# Residue swaps in a minibinder for a YgjP-like metallopeptidase domain

## The target and its site

The target was a YgjP-like metallopeptidase domain-containing protein from candidate division MSBL1, possibly one domain of a longer chain. Its site combined many basic residues, among them Lys52, Lys58, Lys62, Arg127, Lys152, Lys154 and Arg159, with a greasier area around Phe63, Tyr66, Trp160, Val186 and Tyr235. The binder was a 79-residue minibinder rich in acidic residues.

Target sequence: MKKTELLGEDIEYTVRRSSKATIPRVDVSMDGVRAVIPEGSDKDPEGLLQEKAIQVIKSKKKFDRYREEIPKRKFQEGEFFPYLGEEHNVAVSSEHSDRKVEGEKLILPADEVKDTSIKRELEKLYREKAREIIEEILERYEDLRIEYKRIKLKNQKTRWASCSSRQNLNFNWRIAMAPKDIIEYVVVHELVHLEESNHSKRFWTKVSSILPDYKERAKWLKDHSPKLVFSEEDYTSSSW

Starting binder sequence: MVEQIEADLDLDDAVLAGVVRDDEDGDSRSVYVFEDGDDYIVVVQDHDEDDGSTKRVYRVSEEDLADFLFDLLYPRIQR

The predicted pose of the binder on its target:
């Protein structure tokens, strides 16, 4: 870990030399500050940080706050995880052959946990529940007569959802942690994208006609997104 | 202010780049930032199985840059 001072702030950083990177850059993420230097480049990493000092500091402060708001998750029996916006208790059971939600419990089969982990089985549970909830919501909006090809549960870390040119509706499975009315907003938002490809006035007029309170739902999602983080490791930088 | 624009920039001239995120389907996002007077140009390159590589370009004021970059690299509904 290297150290420099940017605009009066002491900043710790790492340096990574990358065969994939084509430009020198500064990554600011949950992992902290990292200078990425292409192999063969003679760019001075500290000089790079000084050139970008304002943006580095601003970005670091946002990530530091976000990191502080993320629940510390240990993936242990008895631990609480959100489901549909409510705290649920993880339970490992020898009496169940299927993953399920019963009352305020997230039930994981003991045999499956033994073969994998609580973390893996819990992810599988959320994926199953996200699909069920999203399909239920889509059925309620069939009278809009908006056609889509299929839904996909994806591990997209920069989006809650997307709509592809092939009319696939992609959803981040972690959305199952959010309240159902928030999930509904995400689904409606993607349904409207099948008719309006950008965020025009027409797009928002259609969203508003279906969900007049969509702004409150969008605000909830922005304000509470750290609570929907499954694992802090999900947001580590990838290689270039 | 954030405004989507049309521009063709040499990525080697970027002054800042964001985190590229992969997922199990090979999806990724790359973000490149360029200085433009008192403002910034932000290029967002997305890759996915259905659409291949797509590019969006934005002009972003200095005061909005950090928020905009953060929103690109963490889950949001706004696209």
């Amino acid at each position: 870990m290297k150290k420099t001072e940017l605009l009066g702030e002491d900043i710790e950083y790492t340096v990574r030399r990358s065969s994939k990177a084509t430009i020198p850059r500064v990554d600011v993420s949950m992992d902290g500050v990292r200078a990425v230097i292409p192999e063969g480049s003679d760019k001075d990493p500290e000089g790079l940080l000084q050139e970008k000092a304002i943006q580095v500091i601003k970005s670091k402060k946002k990530f530091d706050r976000y990191r502080e708001e993320i629940p510390k998750r240990k993936f242990q029996e008895g631990e609480f995880f959100p489901y549909l916006g409510e705290e649920h208790n993880v339970a490992v059971s020898s009496e169940h052959s299927d993953r399920k939600v019963e009352g305020e419990k997230l039930i994981l089969p003991a045999d499956e946990v033994k073969d994998t982990s609580i973390k893996r089985e819990l992810e599988k549970l959320y994926r199953e529940k996200a699909r069920e909830i999203i399909e239920e919501i889509l059925e309620r909006y069939e009278d809009l007569r908006i056609e889509y090809k299929r839904i996909k549960l994806k591990n997209q870390k920069t989006r809650w959802a997307s709509c592809s040119s092939r009319q696939n509706l992609n959803f981040n499975w972690r959305i199952a942690m959010a309240p159902k009315d928030i999930i509904e907003y995400v689904v409606v938002h993607e349904l409207v994208h099948l008719e309006e490809s950008n965020h025009s006035k027409r797009f928002w007029t259609k969203v508003s006609s279906i969900l007049p309170d969509y702004k409150e739902r969008a605000k909830w999602l922005k304000d509470h997104s750290p609570k929907l983080v499954f694992s802090e490791e999900d947001y580590t930088s990838s290689s270039w | 202010m954030v405004e989507q624009i049309e521009a063709d920039l040499d990525l080697d001239d970027a002054v800042l780049a964001g985190v590229v995120r992969d997922d199990e389907d090979g999806d990724s996002r790359s973000v490149y930032v360029f200085e433009d007077g008192d403002d910034y140009i932000v290029v967002v390159q997305d890759h996915d199985e259905d659409d291949g590589s797509t590019k969006r370009v934005y002009r972003v004021s200095e005061e909005d840059l950090a928020d905009f970059l953060f929103d690109l690299l963490y889950p949001r509904i706004q696209r």

No structure or affinity here was measured: all poses were modeled, and every effect on binding was a computed judgment, drawn from how a structure prediction model rated the interface. Each mutant was compared with the current lead, at first the starting binder.

## Strand 3 and the helix

The first mutant carried R29Q, in strand 3. Arg29 had lain against the target's Thr158, close to the like-charged Arg159. Modeling suggested that, upon R29Q, the binder retained its affinity for the target, and the lead was unchanged. Gln29 made only loose contact with the same two residues. Relief from the repulsion may have offset the lost packing.

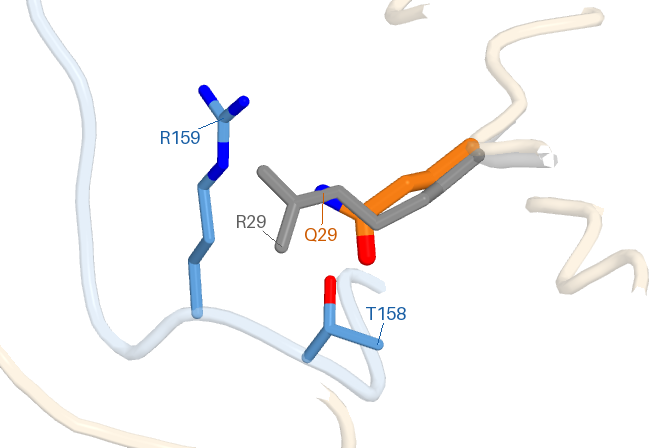
R29Q, with the old side chain in gray, the new one in orange and the target's Thr158 and Arg159 in blue, the old binder laid onto the new pose. Each close-up shows one of several predicted models, with close polar atoms joined by dashes; the text goes by what most predictions agree on, which may be fewer bonds.

The next swap, E63Q, fell on the helix, where Glu63 had sat only at the margin of the target's Lys58. E63Q was predicted to be a wash, and Glu63 stayed in the lead. Gln63 kept the same marginal contact. A charge held so loosely probably contributed little.

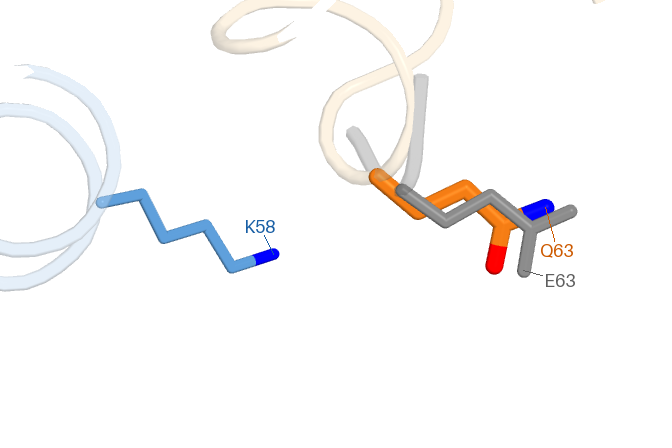
E63Q beside the target's Lys58.

## The turn at Asp50 and Asp51, and strand 2

D50W replaced an acidic loop residue that had formed a salt bridge with the target's Lys152, hydrogen bonded to Ser164 and Asn168, and packed on Ser164 and Arg166. Under D50W, the predicted affinity of the binder moved downward, and the swap was dropped. The model could not place Trp50 with confidence. The likely cost was the negative charge, which a bulky, neutral indole could not replace.

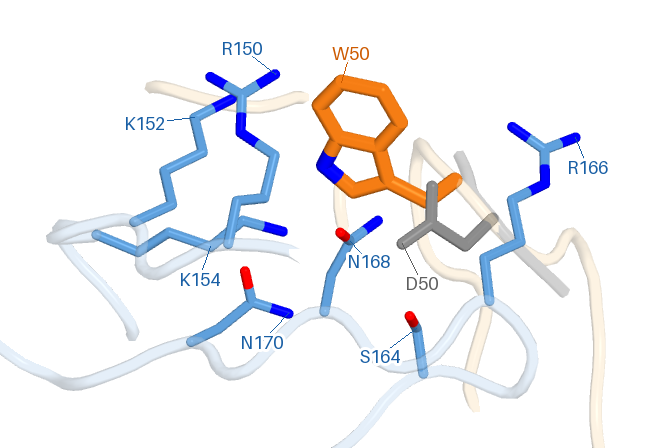
D50W among target residues including Lys152, Ser164, Arg166 and Asn168.

D51M changed the neighboring residue, at the start of strand 5. The side chain of Asp51 had hydrogen bonded to both the backbone and the side chain of the target's Ser165, and had packed on Ser164 and Ser165. Modeling suggested that, upon D51M, the binder lost affinity for the target, so Asp51 was kept. Met51 had no reliable position in the model. Its nonpolar side chain could not supply the hydrogen bonds that Asp51 had made, a plausible reason for the drop.

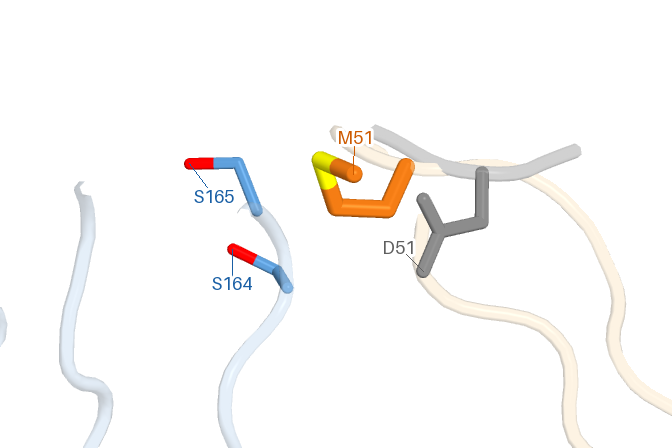
D51M facing the target's Ser164 and Ser165.

D22T was made in strand 2, where Asp22 had only brushed the target's Lys157. D22T was likely a wash by prediction, and the lead did not change. Thr22 was not placed with certainty. The original contact was perhaps too slight for its loss to matter.

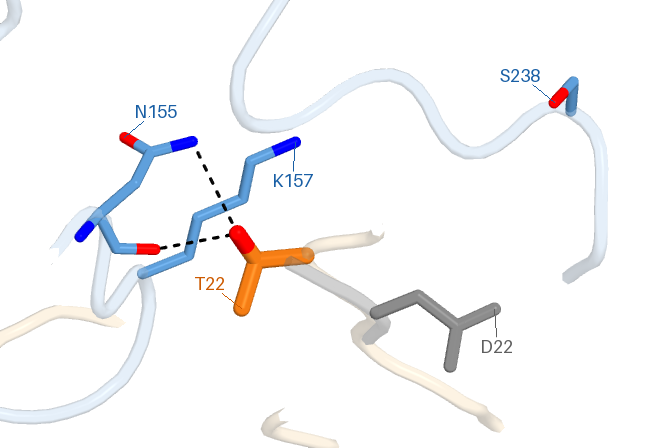
D22T near the target's Asn155, Lys157 and Ser238.

R21E reversed the charge one residue earlier. Arg21 had made faint contact with the target's Lys157 and Ser238. Under R21E, the predicted affinity of the binder did not move, and Arg21 remained. The position of Glu21 was also uncertain, so the contacts offered no firm explanation.

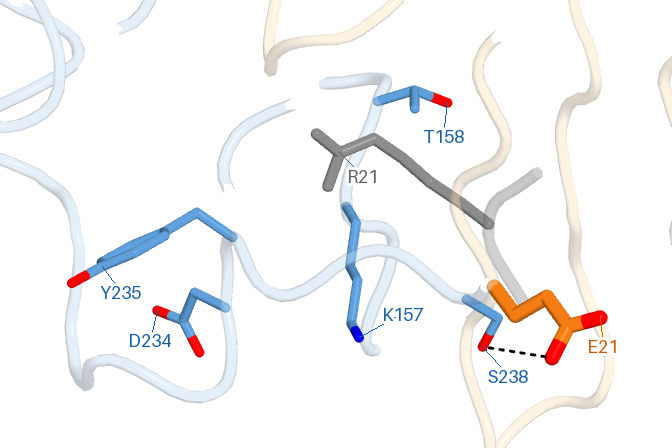
R21E near the target's Lys157, Thr158, Asp234, Tyr235 and Ser238.

## The Asp50 turn and the C-terminal loop

D50S returned to the residue that had bridged to Lys152 and bonded to Ser164 and Asn168. Modeling suggested that, upon D50S, the binder lost affinity for the target, and the lead stood. Ser50, like Trp50, could not be placed confidently. Serine is small and polar but uncharged, which again pointed to the carboxylate as the feature that mattered.

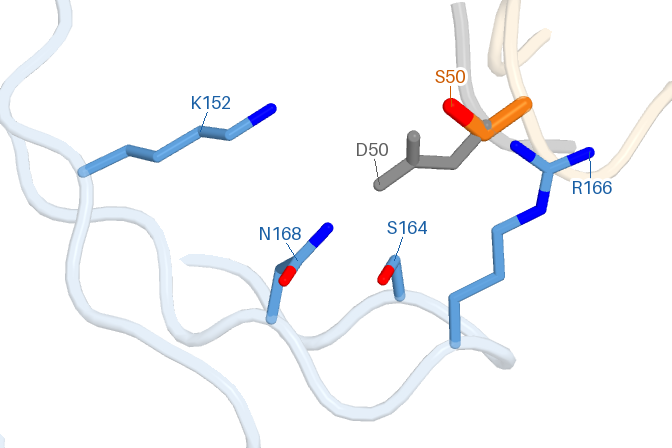
D50S near the target's Lys152, Ser164, Arg166 and Asn168.

P75V lay in the C-terminal loop. Pro75 had packed on the target's Lys157, Trp160 and Tyr235, and its backbone had hydrogen bonded to Trp160. P75V was predicted to be a wash and was not carried forward. Val75 only grazed Tyr66, Thr158 and Ser225, and the distant salt bridge between the binder's Glu24 and the target's Arg127 was no longer seen. The contacts alone would have suggested a loss, so they did not explain this result.

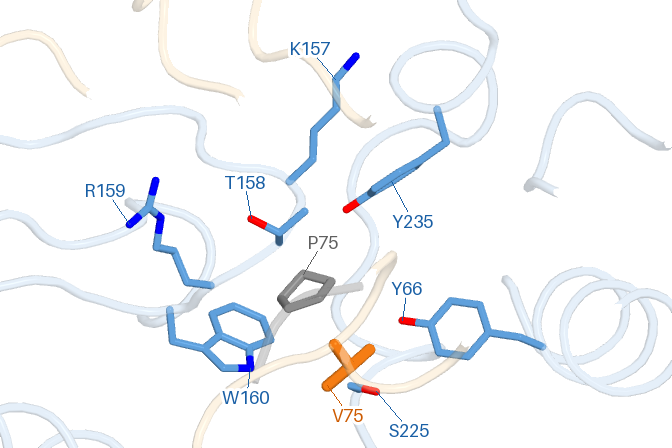
P75V among target residues including Tyr66, Lys157, Trp160 and Tyr235.

## The middle of strand 2

V20I added one methylene group to a side chain that had only skimmed the target's Ser238. Under V20I, the predicted affinity of the binder moved upward by a large margin, and this mutant became the current lead. Ile20 now packed on Thr158. The pose also shifted: Val15 and the backbone of Asp12 met the target's Lys20, while Leu16, Leu65 and Ala66 gave up contacts. The longer hydrophobic side chain probably helped, though the shift may have contributed.

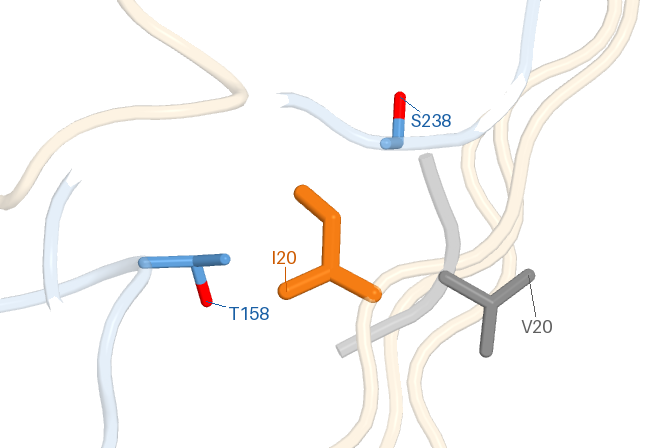
V20I near the target's Thr158 and Ser238, the old binder laid onto the new pose.

A17G was then made on the V20I lead, in which Ala17 had only loosely approached the target's Ser239 and Trp240. Modeling suggested that, upon A17G, the binder lost affinity for the target, and Ala17 was retained. Gly17 nevertheless formed backbone hydrogen bonds with Val26, Asp27 and Val28. The pose shifted again, and the contacts of Val15 with Lys20 and of Leu16 with Trp240 disappeared. Those losses may have outweighed the new bonds, but the contacts did not settle the matter.

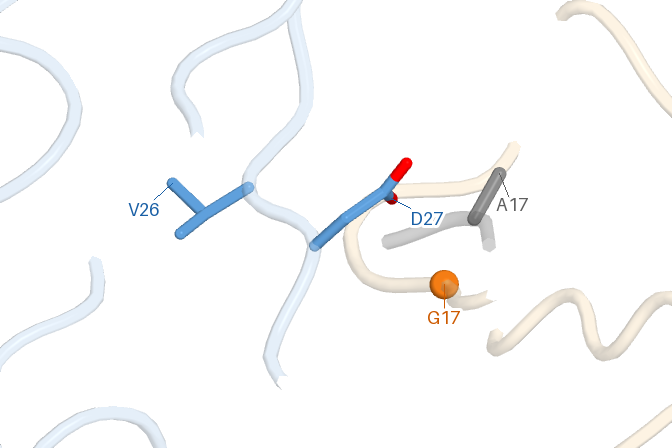
A17G near the target's Val26 and Asp27, the old binder laid onto the new pose.

## Charged residues in three loops

D50K placed a basic side chain where Asp50 still bridged to Lys152 and packed near Arg166. D50K was likely a large setback by prediction, and it was rejected. Lys50 had no dependable position. A positive charge beside basic target residues would be expected to repel them.

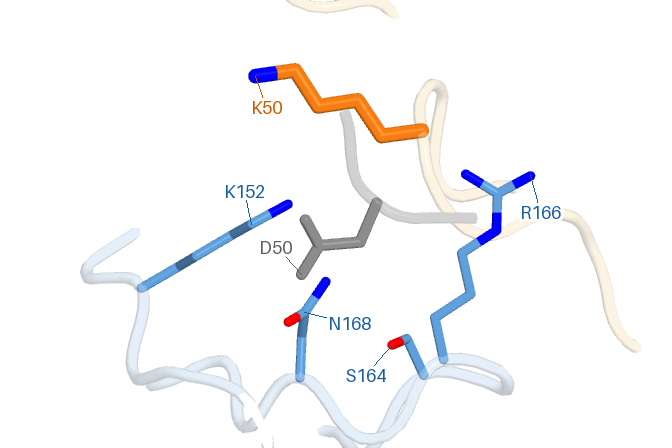
D50K near the target's Lys152, Ser164, Arg166 and Asn168.

R76Y was in the C-terminal loop, where Arg76 had hydrogen bonded to the target's Ser225. Under R76Y, the predicted affinity of the binder moved sharply downward, and Arg76 stayed. Tyr76 came only loosely near Thr158, Arg159 and Trp160. Loss of arginine's charge and of its hydrogen bond may both have counted, although contacts in strand 2 and the helix also changed.

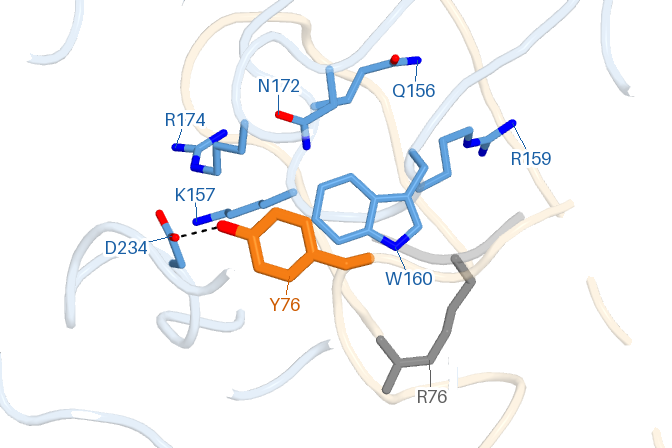
R76Y among target residues including Lys157, Arg159, Trp160 and Asp234.

E24Q removed the charge from a loop residue that had formed a salt bridge with the target's Arg127 while lying close to the like-charged Glu123. Modeling suggested that, upon E24Q, the binder lost a great deal of affinity for the target, so the lead was unchanged. Gln24 still hydrogen bonded to Arg127, but the pose shifted. A neutral amide was probably a weaker partner for arginine than a carboxylate, even with the repulsion from Glu123 relieved.

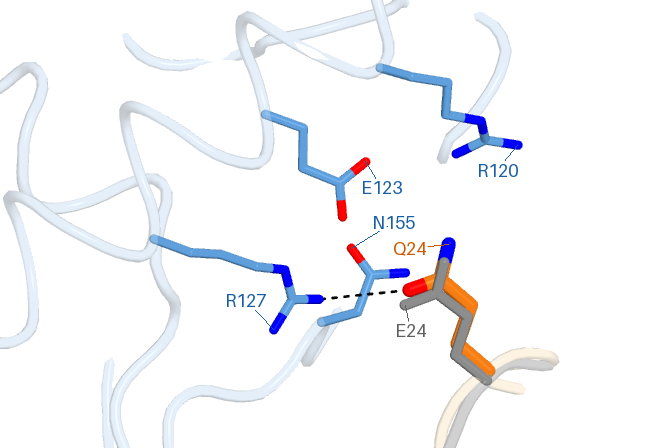
E24Q near the target's Arg120, Glu123, Arg127 and Asn155, the old binder laid onto the new pose.

D50Q offered a longer, polar and uncharged side chain in place of Asp50 and its contacts with Lys152, Ser164, Arg166 and Asn168. D50Q was predicted to be a large setback and was discarded. Gln50 was not placed reliably. Polarity without negative charge again seemed insufficient.

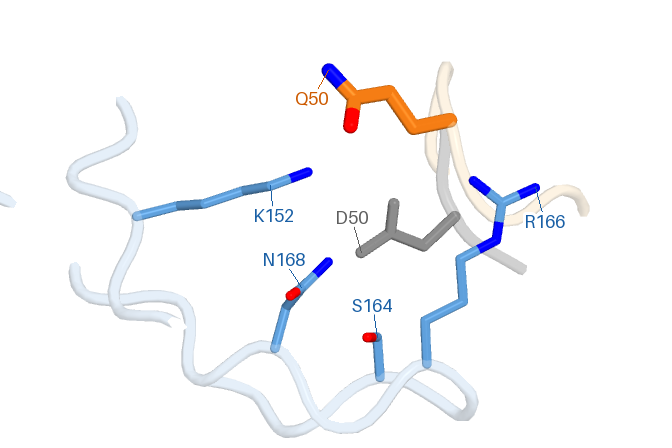
D50Q near the target's Lys152, Ser164, Arg166 and Asn168, the variant laid onto the earlier design's pose.

## The C-terminal loop against strand 2

Y74I exchanged an aromatic side chain for a smaller aliphatic one. In the V20I lead, Tyr74 had packed on the target's Met30, Tyr66 and Tyr235, and its side chain had hydrogen bonded to the backbone of Tyr235. Under Y74I, the predicted affinity of the binder moved upward, and V20I/Y74I became the current lead. Ile74 packed on Tyr66 alone. The pose shifted, and strand 2 gained a backbone pairing between Val15 and the target's Val26. The compact hydrophobic side chain may have suited the tyrosine surface, but the shift made the cause uncertain.

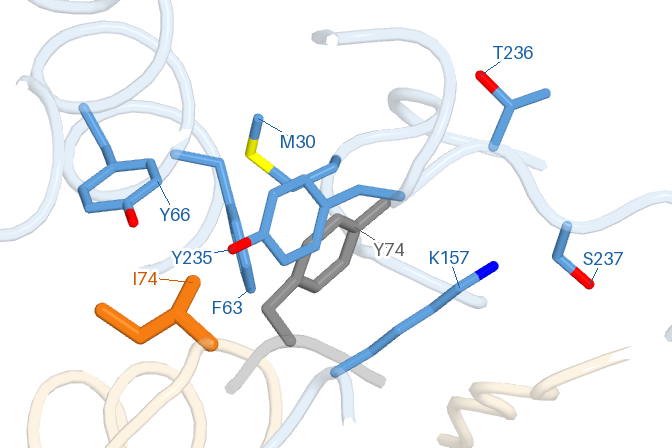
Y74I among target residues including Met30, Phe63, Tyr66 and Tyr235.

A17G was made again, now on V20I/Y74I. In this pose, Ala17 had packed on the target's Arg25, and its backbone had hydrogen bonded to Asp27. Modeling suggested that, upon A17G, the binder gained affinity for the target, and V20I/Y74I/A17G became the current lead. Gly17 kept the bond to Asp27 and added backbone bonds with Val26 and Val28. The absence of a side chain may have eased this approach. The same bonds had accompanied a predicted loss in the earlier background, so their value appeared to depend on the surrounding pose.

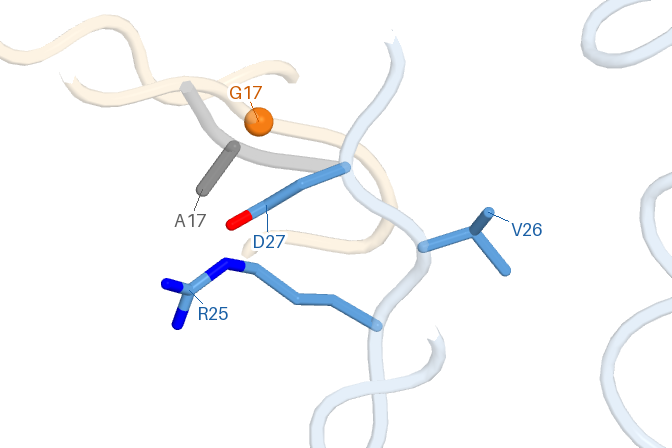
A17G near the target's Arg25, Val26 and Asp27.

I77F enlarged a hydrophobic residue in the C-terminal loop that had packed on the target's Val186 and His189. I77F was likely a setback by prediction, and Ile77 was kept. Phe77 held both contacts and added Trp160, Ala161 and Leu221, yet the neighboring Arg76 lost its backbone hydrogen bonds with Thr158 and Trp160. The larger ring may have disturbed the loop.

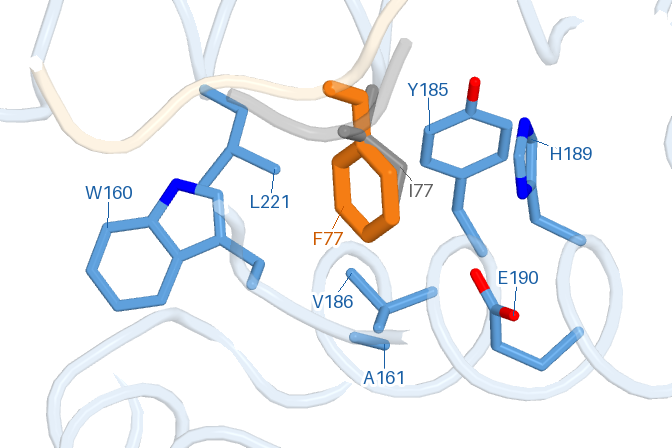
I77F among target residues including Trp160, Val186, His189 and Leu221.

## The N-terminal loop

L11P changed a loop residue that had made no steady contact with the target. Under L11P, the predicted affinity of the binder did not move, and Leu11 remained. Pro11 made no steady contact either, consistent with a position outside the interface. The salt bridge from Glu24 to Arg127 was missing from this model, without a predicted penalty.

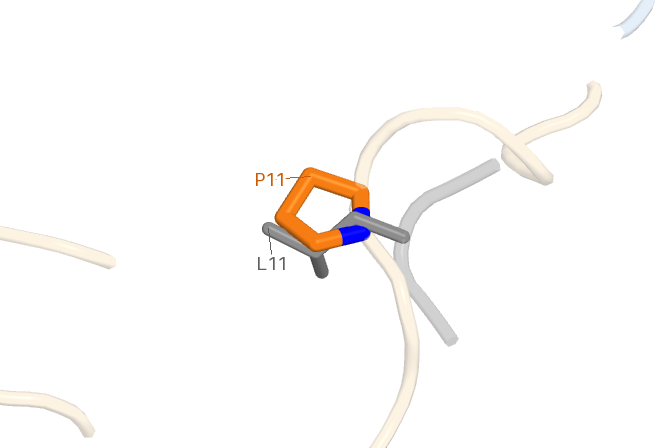
L11P, with no target residue close enough to be drawn.

The overall best design was therefore V20I/Y74I/A17G, predicted to bind far better than the starting binder.

Final binder sequence: MVEQIEADLDLDDAVLGGVIRDDEDGDSRSVYVFEDGDDYIVVVQDHDEDDGSTKRVYRVSEEDLADFLFDLLIPRIQR

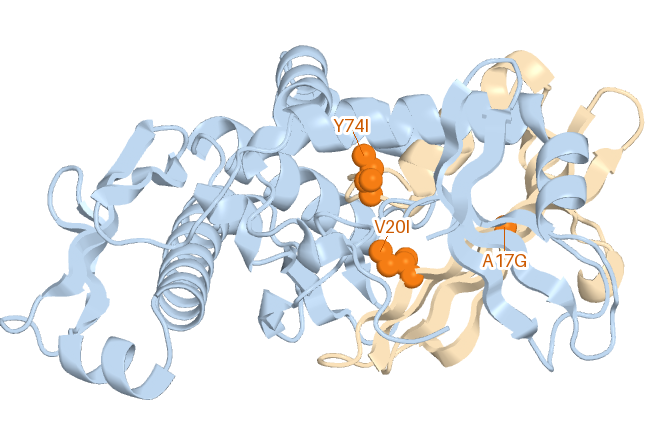
The whole final complex, with the target in pale blue, the binder in pale orange and the side chains that differ from the start as orange spheres.

## What the site asked of a binder

The predictions favored acidic side chains against the basic parts of the target. Position 50 gave the clearest case: Asp was preferred to Trp, Ser, Lys and Gln, so both neutral and basic replacements were best avoided there. Asp was also preferred to Met at position 51, opposite Ser165. Glu was strongly preferred to Gln at position 24, although its salt bridge was absent from two models with unchanged predicted affinity.

Around the greasier area, medium-sized aliphatic side chains fared best: Ile over Val at position 20, Ile over Tyr at 74, and Ile over Phe at 77. Extra bulk or extra contacts did not guarantee a gain. Arg was strongly preferred to Tyr at position 76. Gly at position 17 was favored only once Ile74 was present, which argued for retesting backbone-sensitive swaps after the pose had changed.

Single swaps at positions 11, 21, 22, 29, 63 and 75 left the predictions about level. These positions appeared tolerant of the replacements tried, and offered less leverage than the acidic turn, strand 2 and the C-terminal loop.